# Mutations in a nanobody designed against Bacillota HPr

The target is the PTS HPr component phosphorylation site from Bacillota.

Target sequence: MVKRNIVLGNVANVQEFNRICGHMDFDVDLAQGKYLVDAKSIMGIFSLDMEKPLELCANTNDEALIDEKFKAFIQ

Starting nanobody, numbered sequentially along the chain: QLQLVESGGGLVQAGGSMRLSCAASGSIIGAVMGWHRQAPGKQRELVAAIKNDLIAYDDSVKGRFTISRDNTKNTVYLQMNSLKVEDTAVYYCARAVREGGGPALYWGQGTQVTVSS

Computed backbone of the complex, before any changes:
Amino acid sequence: MVKRNIVLGNVANVQEFNRICGHMDFDVDLAQGKYLVDAKSIMGIFSLDMEKPLELCANTNDEALIDEKFKAFIQ
Amino acid sequence: QLQLVESGGGLVQAGGSMRLSCAASGSIIGAVMGWHRQAPGKQRELVAAIKNDLIAYDDSVKGRFTISRDNTKNTVYLQMNSLKVEDTAVYYCARAVREGGGPALYWGQGTQVTVSS
């Protein structure tokens, strides 16, 4: 599992982030405190506080893919 | 018990307009609400979502559809303008609620929108 700290901040970033997640062949989740949501669900992402840090949790071992595809959001 | 009741669907000619309403049984303040649609033979797909001032639209409806809410009436709206035949679908209101480790979607019964050429 690959984990990275990200910030989304605004609706345009949320939509692009969600679009990228939808193209991944593996599960992608966002964690924030005690909450874990499916990053492929826009209504799930909206249930978090997107102006604060989130933890990307990708069910893959491919760190390079995650860093490449999610570079714009990684802290 | 959470209840979502959609209304406002029907038959409309292409190019026309229609407004859907979704009445919730409780407060929608701060809630994640949305509209999905399911065309015949297709999967249910997101149309629009709203949480406070955050709004997202599917690309196919941007500029034509507007999601809004009235917190005093616990109601979410979908204003649909410049309707196309491909907008024909059952439209479902949804609310994201937290269960266990993440959100689950609760659905209304749906309202049919039919756009004729």

All structures and binding outcomes here are computed, not measured.

## A96F/R98S

The predicted outcome of A96F/R98S in CDR3 is a loss of binding, so the starting design remains the current lead. In that design, A96 rests against target M43, while R98 touches target Y35 and hydrogen bonds to the backbone of target S47. The variant has no reliable pose, so the loss cannot be traced to either mutation.

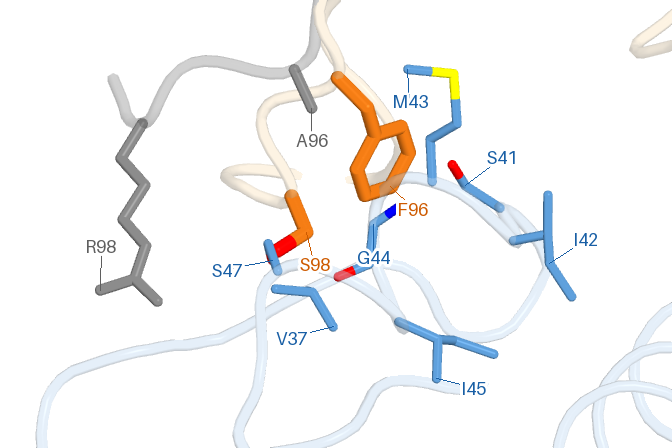
A96F/R98S laid onto the earlier pose near target M43 and S47, with old side chains gray, new ones orange and target residues blue. Dashes in these pictures mark polar contacts in a single prediction; the text counts only contacts that most of the models share.

## G102R/P103I

With G102R/P103I in CDR3, predicted binding improves greatly, and both mutations are carried forward. G102 only grazes target L36, whereas R102 forms a salt bridge with target D29. I103 keeps proline's contact with target V37 and also reaches target S47, although framework L46 loses target M43. Charge pairing and broader packing may both contribute.

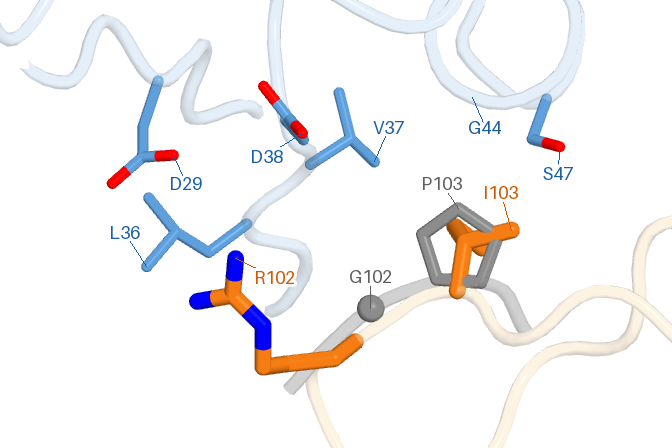
G102R/P103I with target D29, L36, V37 and S47.

## A56G/G101P

The A56G/G101P variant is expected to bind far less strongly than the current lead and is dropped. In CDR2, removing the A56 methyl group nearly eliminates its packing against target Q15 and F46. In CDR3, P101 loses the backbone hydrogen bond from G101 to target L36, plausibly because proline lacks an amide hydrogen and restricts the loop. The backbone bond to target Q15 also shifts from binder Y57 to I55.

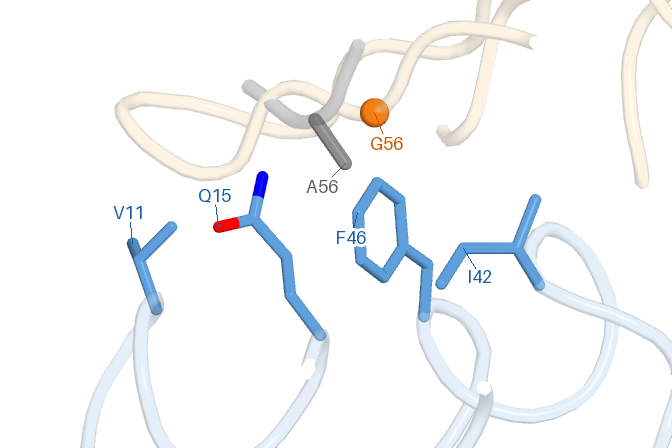
A56G with target V11, Q15, I42 and F46.

## K51Y/I103W

The K51Y/I103W pair sharply reduces predicted affinity and is not kept. In the current lead, CDR2 residue K51 lies against target F46 and hydrogen bonds to its backbone, while I103 contacts target V37 and S47. The aromatic replacements may be too bulky, but the variant cannot be placed with confidence.

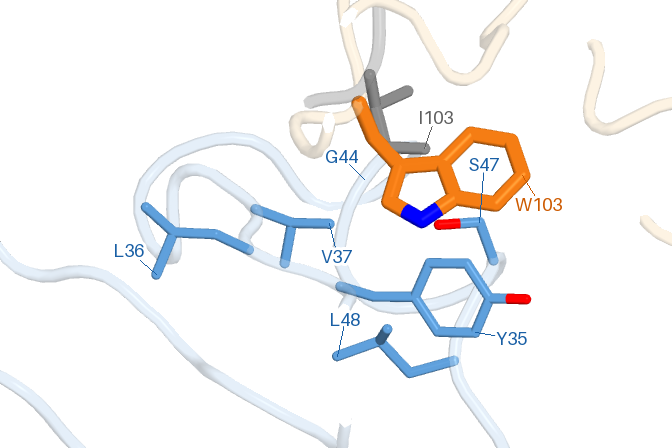
I103W with target Y35, V37, G44 and S47.

## K51W/Y57E

For K51W/Y57E in CDR2, computed affinity is down steeply, and the current lead stands. The mutations replace the lysine that bonds to target F46 and the tyrosine whose backbone bonds to target Q15. No dependable pose emerges to show which change matters.

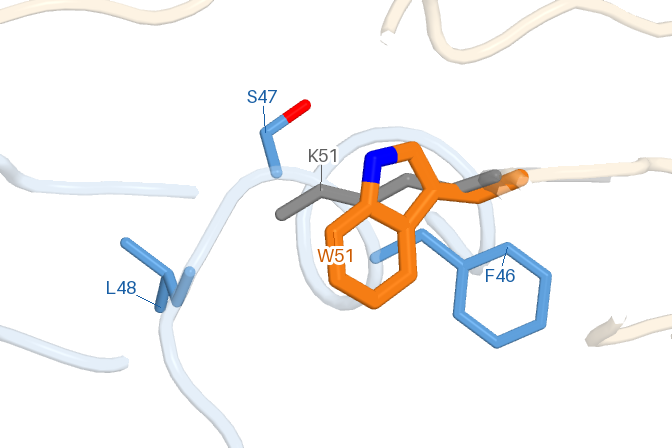
K51W with target F46, S47 and L48.

## K51R/R98L

The modelled outcome of K51R/R98L is improved binding, and this variant becomes the current lead. R51 preserves lysine's packing and backbone hydrogen bond at target F46, consistent with both being long hydrogen bond donors. L98 stays against target Y35 but gives up arginine's hydrogen bonds to target Y35 and S47, suggesting that nonpolar contact suffices there. Framework L46 regains target M43.

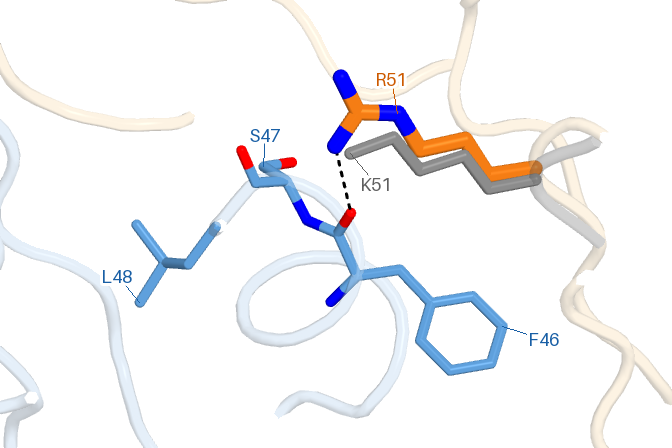
K51R with target F46, S47 and L48.

## L54M

With L54M in CDR2, predicted binding improves over the current lead, and the mutation is retained. L54 contacts target V11, F46 and M50, whereas M54 contacts only the first two. The contacts do not explain the gain, though flexible methionine may fit this hydrophobic patch more comfortably.

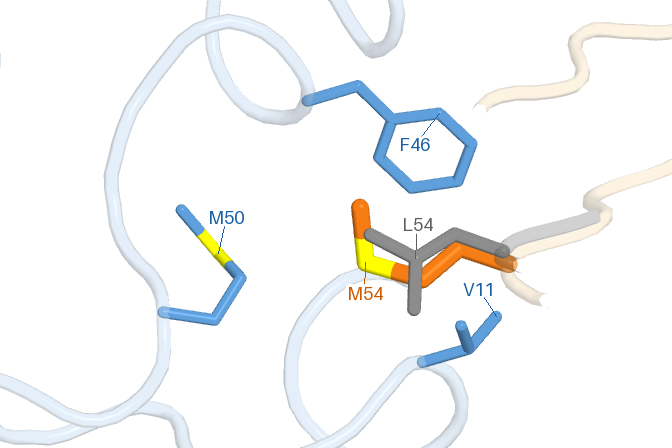
L54M with target V11, F46 and M50.

## G34E/G101A

The G34E/G101A variant is predicted to bind much less strongly and is discarded. In the current lead, CDR1 residue G34 sits at the edge of contact with target M43, and G101 pairs with the backbone of target L36. The variant's placement is uncertain. A carboxylate may be unwelcome beside methionine, or alanine may disturb the backbone pairing.

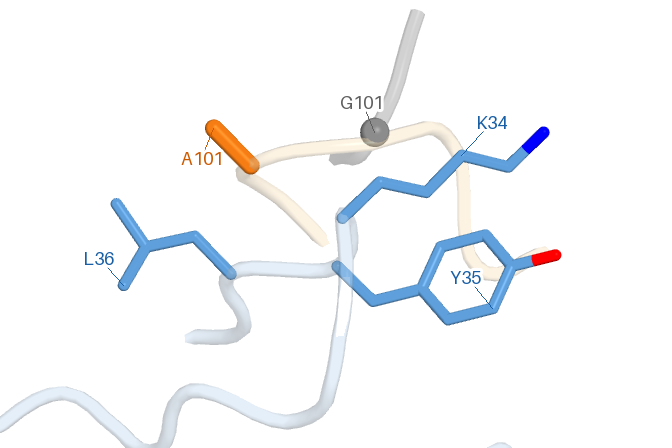
G101A laid onto the earlier pose, with target K34, Y35 and L36.

## A49Y/R102I

The A49Y/R102I pair greatly reduces modelled affinity, leaving the current lead in place. Before mutation, CDR2 residue A49 sits against target F46, and R102 lies against target L36, no longer showing its salt bridge. The variant yields no trustworthy pose, so the two effects cannot be separated.

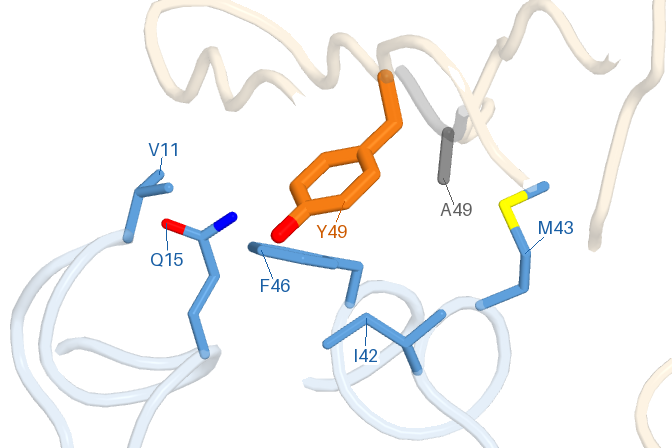
A49Y with target V11, Q15, I42, M43 and F46.

## A49W

For A49W alone, predicted affinity is down sharply, and the mutation is rejected. Alanine meets target F46 with just a methyl group, while the tryptophan variant has no well-defined binding position. Together with the A49Y/R102I result, this suggests too little room for an aromatic ring.

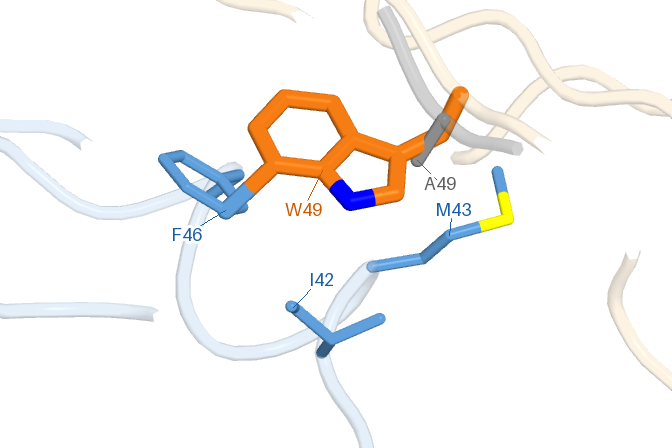
A49W with target I42, M43 and F46.

## I50D/R51S

The computed outcome of I50D/R51S in CDR2 is weaker binding, and neither mutation is kept. Binder position 50 hardly contacts target F46 in either form. S51 still touches target F46 but lacks the hydrogen bonds that R51 now makes to the backbone of target F46 and S47, probably because serine is too short. Elsewhere, R102 recovers its salt bridge to target D29 and I103 gains a backbone bond to target L36, but some packing on target M43 and G44 is lost.

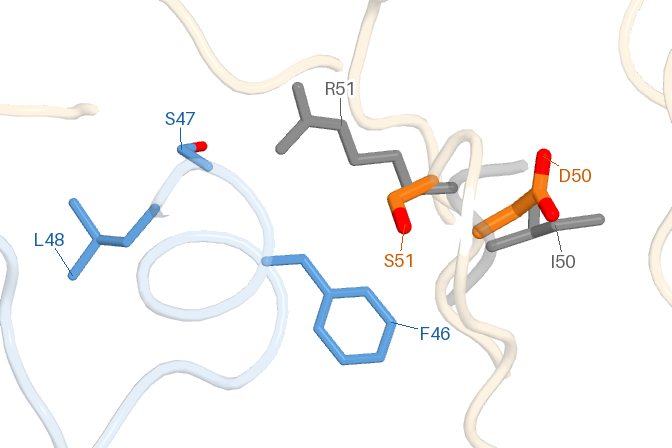
I50D/R51S with target F46, S47 and L48.

## V32W/G34A

The CDR1 variant V32W/G34A is expected to bind far less strongly and is set aside. V32 contacts target M43, F46 and S47, whereas W32 engages only F46, adding a hydrogen bond to its backbone. Binder A34 and H36 pick up target M43, but L46 loses it, and R51 loses its hold on target F46. Tryptophan may therefore be displacing the arginine.

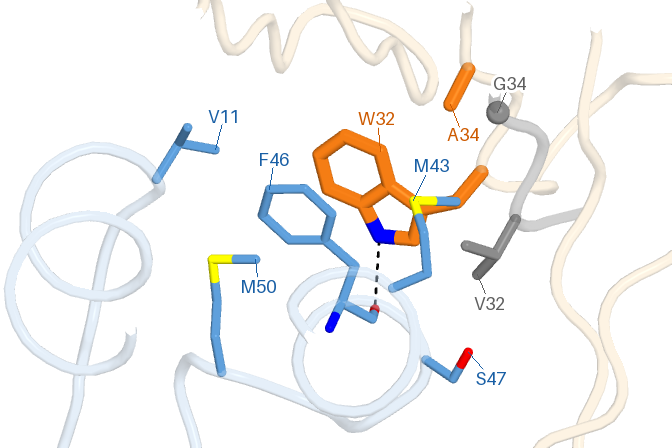
V32W/G34A with target M43, F46 and S47.

## Y57T/L98I

The Y57T/L98I pair is roughly neutral for predicted affinity, and the current lead is unchanged. T57 keeps the hydrogen bond to target Q15, which uses the binder's backbone and so need not depend on the side chain. I98, similar to leucine in size and character, still rests against target Y35.

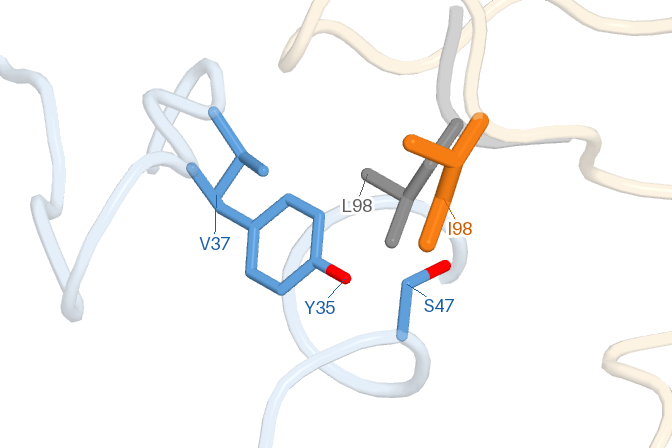
L98I with target Y35, V37 and S47.

## G34Q/I50Y

For G34Q/I50Y, modelled affinity is down by a wide margin, and both mutations are dropped. G34 and I50 only brush target M43 and F46, respectively, and the variant has no reliable pose. Larger side chains might crowd the interface or disturb the nanobody's fold.

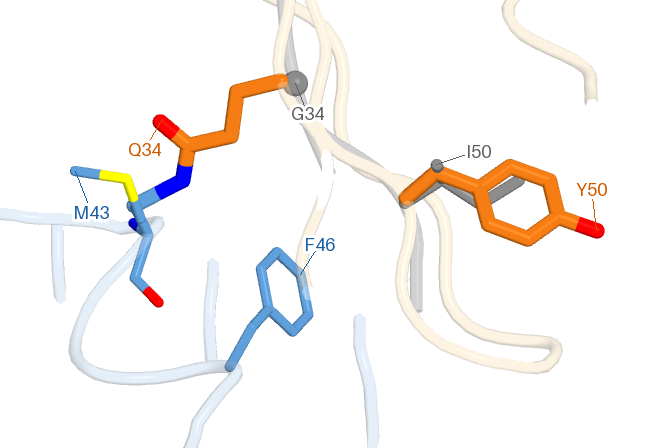
G34Q/I50Y with target M43 and F46.

## R51L

The predicted outcome of R51L is a large loss of binding, so arginine stays. Leucine still contacts target F46, but its side chain cannot hydrogen bond to the backbone of target F46 and S47. Framework L46 also loses target M43. This single mutation suggests that packing alone is insufficient at binder position 51.

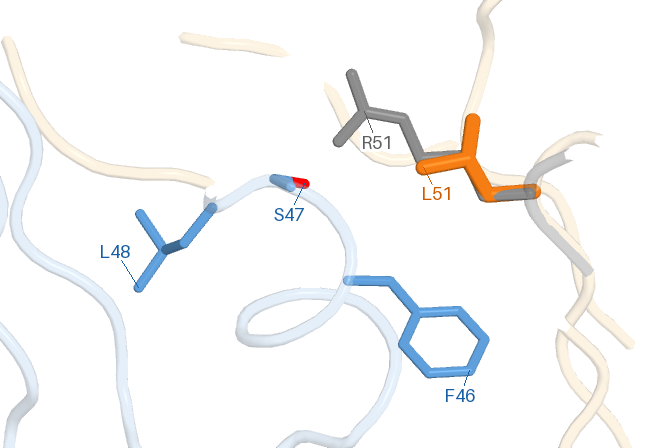
R51L with target F46, S47 and L48.

## I103A/L105H

With I103A/L105H in CDR3, computed binding improves, and both mutations are adopted. A103 retains target V37 but gives up isoleucine's contacts with target G44 and S47. H105 lies against target M43, as leucine does. These contacts offer no clear reason for the gain.

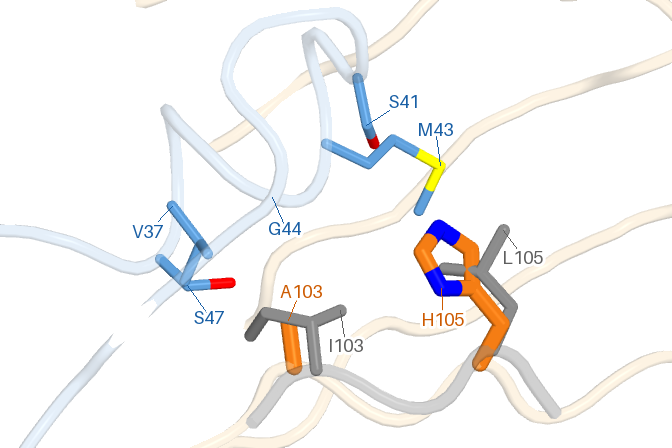
I103A/L105H with target V37, M43, G44 and S47.

## K51R/L54M/R98L/G102R/P103A/L105H

The best design overall carries these six mutations. Its interface is modelled with confidence, and it is predicted to bind far better than the starting nanobody.

Final sequence: QLQLVESGGGLVQAGGSMRLSCAASGSIIGAVMGWHRQAPGKQRELVAAIRNDMIAYDDSVKGRFTISRDNTKNTVYLQMNSLKVEDTAVYYCARAVLEGGRAAHYWGQGTQVTVSS

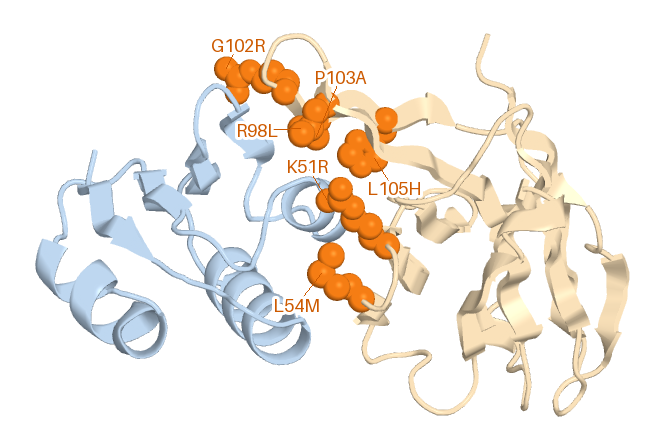
The final complex, with the target pale blue, the binder pale orange and side chains that differ from the start as orange spheres.

## What the predictions favor

The predictions favor compact, largely nonpolar packing around the target helix bearing I42, M43, F46 and S47. Binder V32, L46, A94, A96 and H105 surround target M43, while V32, A49, M54 and A56 meet target F46. Binder position 51 appears to need a long donor, arginine or lysine, that reaches the target backbone at the end of this helix.

Along the target strand from Y35 to V37, the favored CDR3 has leucine or isoleucine at 98, glycine at 101 for backbone pairing, arginine at 102, and alanine or isoleucine at 103. Binder position 57 bonds to target Q15 through its backbone and accepts tyrosine or threonine.

The clearest things to avoid in the binder are a large aromatic residue at 49 and a purely nonpolar one at 51. Variants that add aromatic bulk at 32, 96 or 103, or replace G34, I50, A56 or G101, are also disfavored, although that evidence comes only from paired mutations.